Q: The target is a DUF2203 domain-containing protein from an Elusimicrobiota bacterium.

Target sequence: MRYFSVKEAEALIGDLEEIFARARALRDQAEKKAQNVRALEEADTDPASAALERGQLMFLANGINECLGQVAALGAVPKGLDPALVDFPHRLDGREVYLCWSAGEKNISHYHGIEEGFGGRTPLPKKKAAS

Starting nanobody, numbered sequentially along the chain: QVQLQESGGGLVQAGGSLRLSCTYSGQTLNAWGTGWFRQAPGKERETVATILSFVPYSQYADAVKGRFTISRDNAKDTVYLEMNSLKPEDTAVYYCASISRAPEGRPSINWGQGTQVTVSS

Here is the predicted structure of the unmutated complex.
């Protein structure tokens, strides 16, 4: 397991935004394909077209899996796609926590414990420079 | 690593209903899907239903179409199998599994421990 500083995690935000934009675009295409597949299956008049469209749907689903694999290859942990959520392993005061990021956030400002989820996240402690 | 835990099995009379739950933990975000499978004594394990992780698309074995419904609650990391109009031939150990596909196209399956469903006549 790779541990990230806040700066290291923030350096990946640009790459993560690109990966998740592609993953969400693939998900949107897959949703449209799924609607078409369901219509063909309900009509039950063209099983060959239904089978072809199902194969194309599975190809799109595999593309989403590949995008999530790219996030994992960076050492981060993908936690959701809508919204796009990522955890980064981090040490805070000797404890293992996850820095958490949601797509659209410009920096890393929250963490949560290993057994907590995104909903239990806490703002990172701030070090005041002159206060 | 992913761990799967089935629950909700039991004894039910024919025509009855059960809802199976499959709760998973660990780093389990799977872009492909989750499935329910079953194995009756002396038979091979067979697919019952599958659901994709990020699109509303499910498939069912012919024997259960119209009677069973697979659904997903990502907030609870849980996949359900709602079984209605149960028949004695639905008697089996039911397994959930996390389904992924390697780049070479071969499926990779991570199995739960199974839950017994027994349907009496």
């Amino acid at each position: 397991m790779r541990y990230f500083s806040v700066k290291e995690a923030e350096a990946l935000i640009g790459d993560l935004e690109e990966i998740f934009a592609r993953a969400r675009a693939l998900r949107d295409q897959a949703e449209k394909k799924a609607q078409n597949v369901r219509a063909l299956e309900e009509a039950d008049t063209d099983p060959a077209s239904a089978a072809l469209e199902r194969g194309q749907l599975m190809f799109l689903a595999n593309g989403i899996n590949e995008c999530l694999g790219q996030v994992a290859a960076l050492g981060a942990v993908p936690k959701g796609l809508d919204p796009a959520l990522v955890d980064f392993p981090h040490r805070l005061d000797g404890r293992e926590v996850y820095l958490c990021w949601s797509a659209g956030e410009k920096n890393i400002s929250h963490y949560h414990g290993i057994e907590e989820g995104f909903g239990g996240r806490t703002p990172l402690p701030k070090k005041k420079a002159a206060s | 690593q992913v761990q799967l835990q089935e629950s909700g099995g039991g004894l039910v009379q024919a025509g009855g209903s059960l809802r199976l739950s499959c709760t998973y933990s660990g780093q389990t975000l799977n872009a492909w899907g989750t499935g329910w499978f079953r194995q009756a004594p002396g038979k091979e394990r067979e697919t019952v239903a599958t659901i994709l992780s990020f699109v509303p698309y499910s498939q069912y074995a012919d024997a259960v179409k119209g009677r069973f419904t697979i659904s997903r609650d990502n907030a609870k990391d849980t996949v359900y199998l709602e079984m209605n109009s149960l028949k004695p031939e639905d008697t089996a150990v039911y397994y959930c599994a996390s389904i992924s596909r390697a780049p070479e196209g071969r499926p990779s399956i991570n199995w739960g421990q199974g839950t017994q469903v027994t349907v009496s006549s």

A: All structures and binding effects here are computed estimates that only experiments could confirm.

Q: The binder's Ala31, in CDR1, just grazes the target's Asn65. Is A31I predicted to reduce affinity?

A: Yes, it reduces it. Isoleucine makes the same faint contact, so the contacts don't explain the loss. The starting design remains the parent.

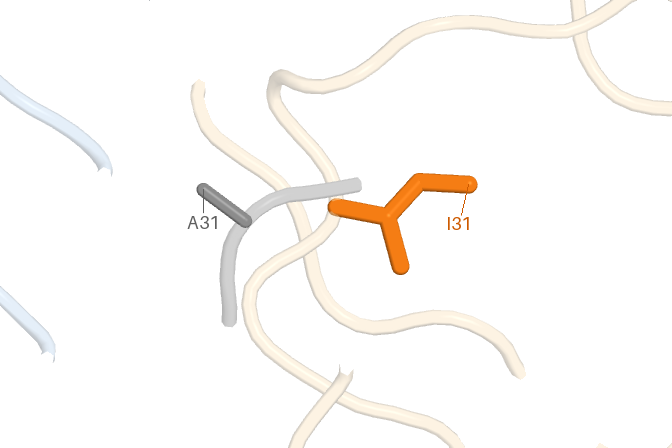
A31I, with the old binder overlaid on the new pose and no target residue near enough to draw; close-ups show old side chains gray, new ones orange and target residues blue. Here and below, any dashes link polar atoms that lie close in one sampled model; the text goes by what most predictions agree on, which may be fewer bonds.

Q: Does pairing A31I with N30G leave predicted affinity intact? The binder's Asn30 has no stable contact.

A: No, affinity drops. Gly30 brushes the target's Asn65 and Leu68, but Ile31 loses touch, and the binder's Trp32 and Tyr57 lose the target's Ala61 and Arg38, respectively. Neither mutation is kept.

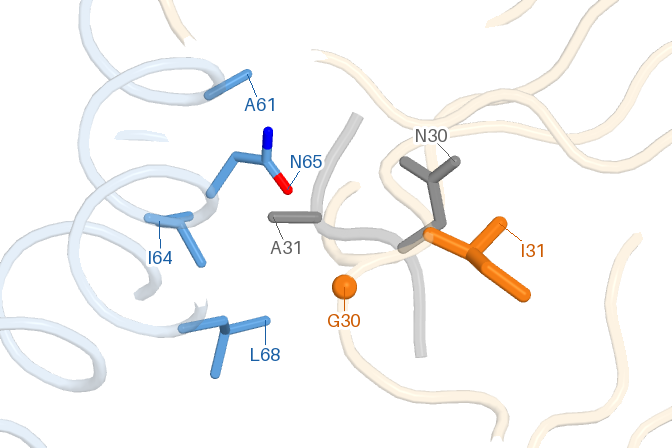
N30G and A31I with the target's Ala61, Ile64, Asn65 and Leu68.

Q: Leu29 in CDR1 rests against the target's Leu68, Pro78, Lys79 and Gly80. Would you expect L29W to loosen the binder's hold?

A: No, it is predicted to tighten it. Trp29 keeps Leu68 and Pro78 and trades the other two for the helical Gly69 and Ala72, whose small size probably leaves room for a broad ring. Binder residues 29 and 31 also gain backbone hydrogen bonds to the target's Asn65. This variant becomes the parent.

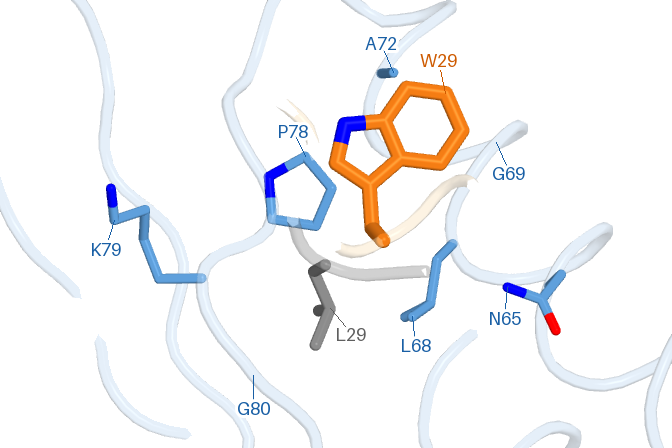
L29W with the target's Asn65, Leu68, Gly69, Ala72 and Pro78 to Gly80.

Q: The binder's Asn30 now skims the target's Asn65, while Phe54 in CDR2 sits against the target's Ile64, Leu68 and Leu81. Do N30H and F54Y together reduce computed affinity?

A: No, they leave it about as is. Both new residues keep the old contacts, and tyrosine presumably covers this hydrophobic patch much as phenylalanine does. The parent stays.

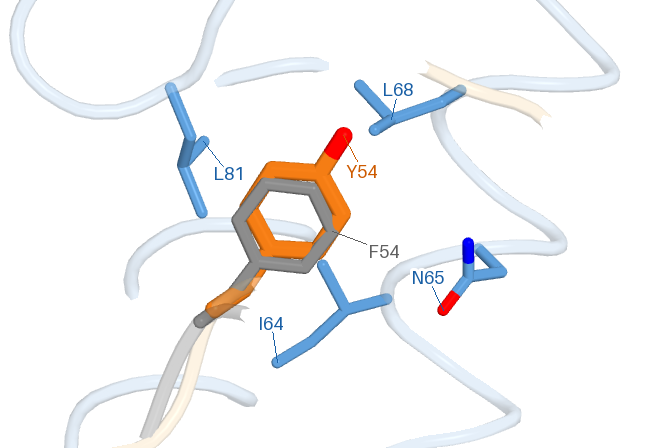
F54Y with the target's Ile64, Asn65, Leu68 and Leu81.

Q: Does N30G alone, at that lightly touching position, leave modelled affinity intact?

A: No, affinity drops. Gly30 still skims the target's Asn65, and the binder's Trp32 gains contact with it. However, Trp29 and Ala31 lose their backbone hydrogen bonds to Asn65, and Trp29 leaves the target's Gly69. Glycine may make the loop too flexible, and it is not kept.

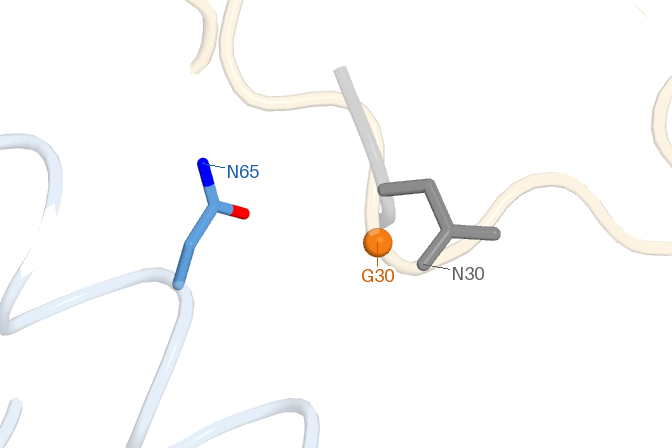
N30G with the target's Asn65.

Q: Would you expect F54A with R101Y to loosen the hold? Phe54 covers the hydrophobic patch, and Arg101 in CDR3 only grazes the target's Asn62.

A: Yes, the predicted hold loosens sharply. Tyr101 meets the target's Asn65 and Glu66, but Ala54 reaches only Ile64. CDR1 again loses its Asn65 bonds and Gly69 contact. Uncovering the target's Leu68 and Leu81 is a plausible cost, though either mutation could be responsible. Both are discarded.

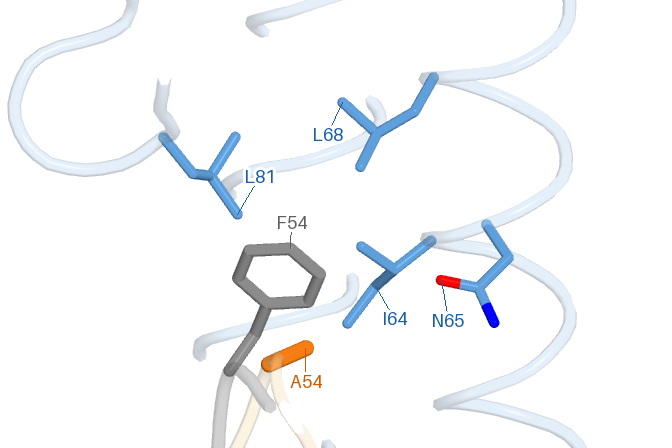
F54A with the target's Ile64, Asn65, Leu68 and Leu81.

Q: Trp32 in CDR1 leans on the target's Met58, and Phe54 on the same patch as before. Is W32F with F54Y predicted to reduce affinity?

A: No, it raises it. Phe32 touches the target's Met58, Ala61 and Asn62, and Tyr54 adds Asn65, although the binder's Tyr57 stops resting against the target's Arg54. The smaller ring at 32 may settle closer to the helix, but no variant isolates its effect. Both mutations enter the parent.

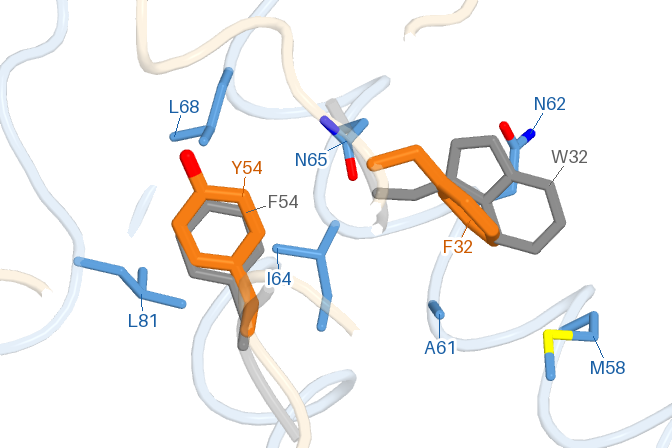
W32F and F54Y with the target's Met58, Ala61, Asn62, Ile64, Asn65, Leu68 and Leu81.

Q: Leu52 in CDR2 also touches the target's Met58. Does L52Y leave predicted affinity intact?

A: No, affinity drops steeply. Tyr52 keeps Met58, and the binder's Pro56 gains the target's Ala34. But the binder's Tyr57 loses Ala34, Met58 and a hydrogen bond to the target's Arg54. The added ring probably crowds Tyr57, so Leu52 stays.

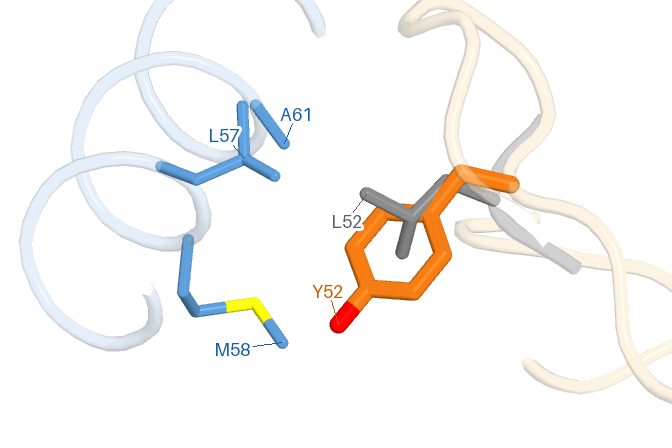
L52Y with the target's Leu57, Met58 and Ala61.

Q: The binder's Tyr54 spans the target's Ile64, Asn65, Leu68 and Leu81. Would you expect Y54N to loosen the hold?

A: Yes, it loosens in the prediction. Asn54 gains a backbone hydrogen bond to the target's Arg27 but keeps only Ile64 of the old partners. A short polar side chain seems a poor cover for leucines. The parent is unchanged.

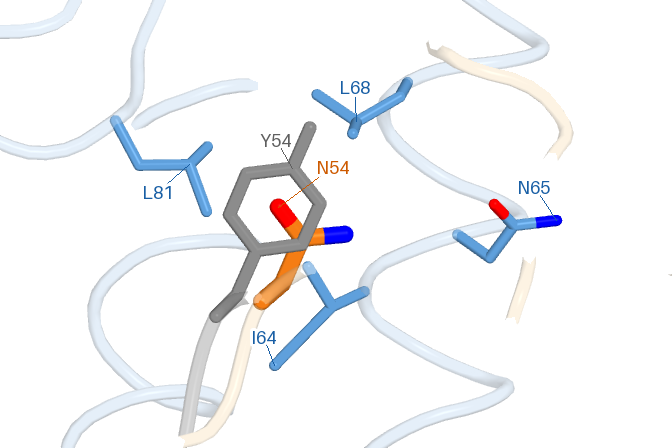
Y54N with the target's Ile64, Asn65, Leu68 and Leu81.

Q: Does Y54M, replacing that same ring, reduce computed affinity?

A: Yes, it reduces it. Met54 reaches the target's Ile64 and Leu81 but misses Asn65 and Leu68. Hydrophobic character alone appears insufficient without the ring's shape, and Tyr54 is retained.

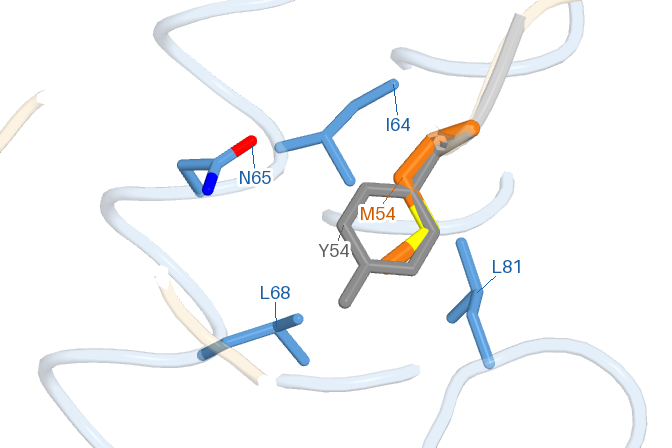
Y54M with the target's Ile64, Asn65, Leu68 and Leu81.

Q: Does L52F, at the leucine touching the target's Met58, leave modelled affinity intact?

A: No, it falls a long way. Phe52 itself touches more of the target, adding Leu57 and Ala61, yet the binder's Tyr57 again loses Met58 and its bond to Arg54. Both aromatic replacements disturb the same neighbor, which points to bulk as the problem. Leu52 remains.

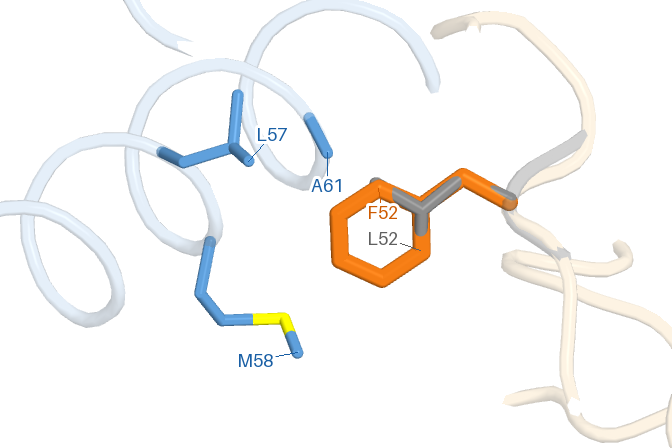
L52F with the target's Leu57, Met58 and Ala61.

Q: The binder's Trp29 bonds to the target's Asn65 and lies across Leu68, Gly69, Ala72 and Pro78. Val55 in CDR2 touches the target's Ala30 and Ala61. Would you expect W29Y with V55L to loosen the hold?

A: Yes, the predicted hold is much looser. Leu55 adds the target's Arg27 and Ile64, but Tyr29 keeps only Ala72 and Pro78, and the binder's Tyr54 loses Asn65. Tyrosine may be too narrow for tryptophan's site, though V55L could share the blame. Neither is kept.

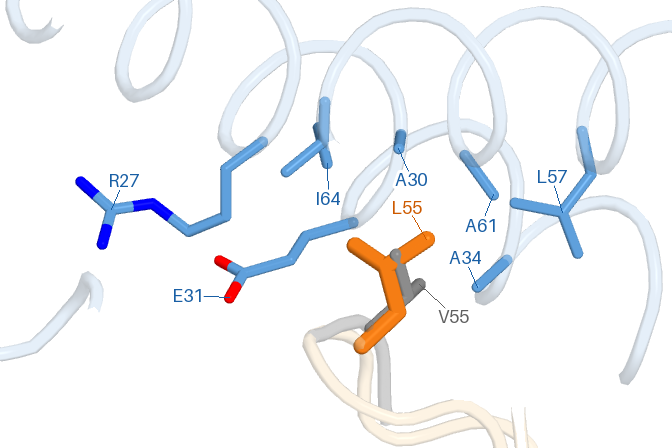
V55L with the target's Arg27, Ala30, Glu31, Ala34, Leu57, Ala61 and Ile64.

Q: W29L replaces that same tryptophan, and F32Y alters the ring touching the target's Met58, Ala61 and Asn62. Is the pair predicted to reduce affinity?

A: Yes, greatly. Leu29 has no lasting contact, and Tyr32 touches only the target's Asn65. The binder's Ala31 and Tyr54 lose Asn65, and Tyr57 loses Met58. Leucine did make contacts in the starting design, so the new hydroxyl at 32 may help displace the loop. The parent stands.

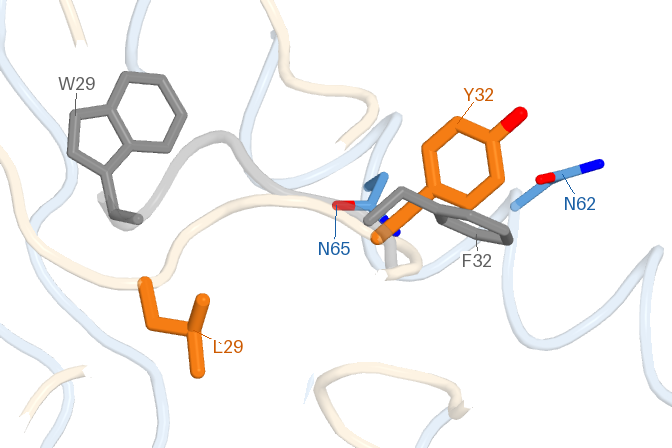
W29L and F32Y with the target's Asn62 and Asn65, the old binder overlaid on the new pose.

Q: Pro56 in CDR2 touches the target's Glu31 and makes a backbone hydrogen bond to its Arg38, while Ser108 in CDR3 has no stable contact. Does P56D with S108P leave predicted affinity intact?

A: No, affinity actually increases. Asp56 has backbone hydrogen bonds to both Glu31 and Arg38, and the binder's Val55 gains contact with Glu31. Replacing proline frees a backbone NH, which may outweigh placing a negative charge near Glu31. Pro108 has no stable contact either but might stiffen CDR3, so the credit can't be assigned. Both join the parent.

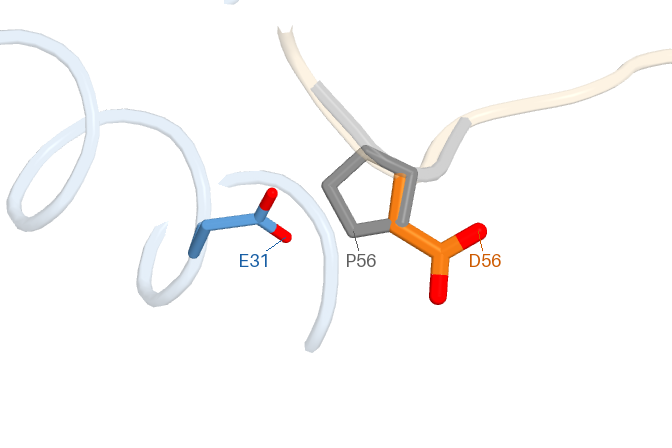
P56D with the target's Glu31.

Q: Tyr57 in CDR2 touches the target's Ala34, Val37, Arg38, Glu41, Leu57 and Met58, and hydrogen bonds to Glu41 and Arg54. The binder's Tyr54 still covers its patch. Would you expect Y54W with Y57I to loosen the hold?

A: Yes, the modelled hold loosens greatly. Trp54 trades the target's Asn65 for Gly80, while Ile57 keeps only Val37 and Leu57. The binder's Ala31 and Asp56 lose their bonds to Asn65 and Glu31, respectively. Isoleucine lacks tyrosine's reach and hydroxyl, a likely cost, though the two mutations aren't separated. Both are dropped.

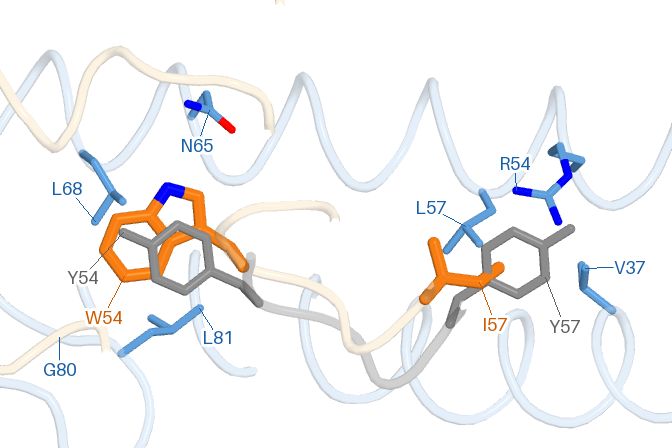
Y54W and Y57I with the target's Val37, Arg54, Leu57, Asn65, Leu68, Gly80 and Leu81.

Q: The binder's Arg101 now rests against the target's Asn65. Does R101N reduce predicted affinity?

A: No, it leaves it about the same. Asn101 instead touches and hydrogen bonds to the target's Asn62, apparently an even exchange. The parent keeps Arg101.

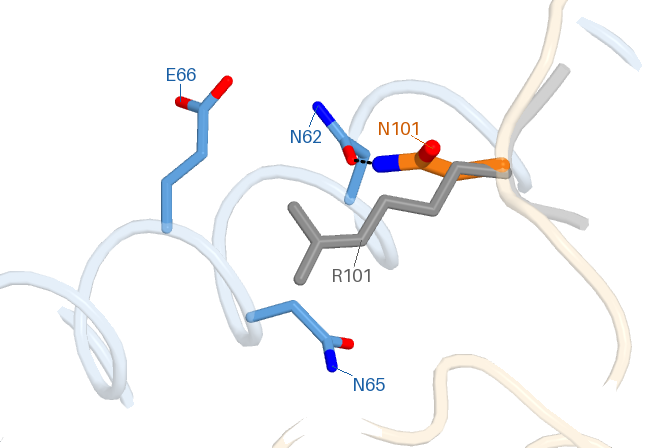
R101N with the target's Asn62, Asn65 and Glu66.

Q: Which design is best overall?

A: The one carrying L29W, W32F, F54Y, P56D and S108P. It is predicted to bind far better than the starting design, and its interface is modelled with confidence.

Final sequence: QVQLQESGGGLVQAGGSLRLSCTYSGQTWNAFGTGWFRQAPGKERETVATILSYVDYSQYADAVKGRFTISRDNAKDTVYLEMNSLKPEDTAVYYCASISRAPEGRPPINWGQGTQVTVSS

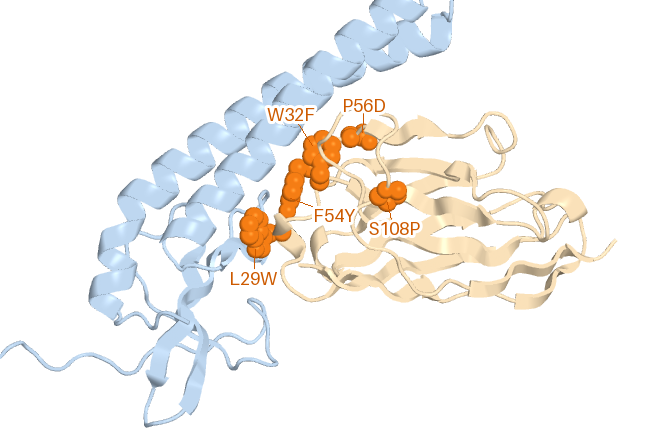
The final complex, with the target pale blue, the binder pale orange and side chains that differ from the start as orange spheres.

Q: What does this target want from a binder?

A: The predictions favor CDR1 and CDR2 carrying the interface across a mostly helical surface. In CDR1, they favor tryptophan at 29 over the target's Leu68, Gly69, Ala72 and Pro78, with binder residues 29 to 31 making backbone hydrogen bonds to Asn65. Phenylalanine at 32, introduced alongside Tyr54, fits against the target's Met58, Ala61 and Asn62.

In CDR2, they favor a modestly sized leucine at 52, tyrosine or phenylalanine at 54 over the target's Ile64, Leu68 and Leu81, and tyrosine at 57 for both nonpolar contact and bonds to the target's Glu41 and Arg54. Aspartate at 56 is favored together with Pro108, while 101 accepts arginine or asparagine.

The predictions disfavor glycine at 30, isoleucine at 31, aromatic rings at 52 and nonaromatic residues at 54. They also disfavor the combinations that replace Trp29 or Tyr57. A side chain that gains contacts can still lower predicted affinity when its neighbors lose theirs.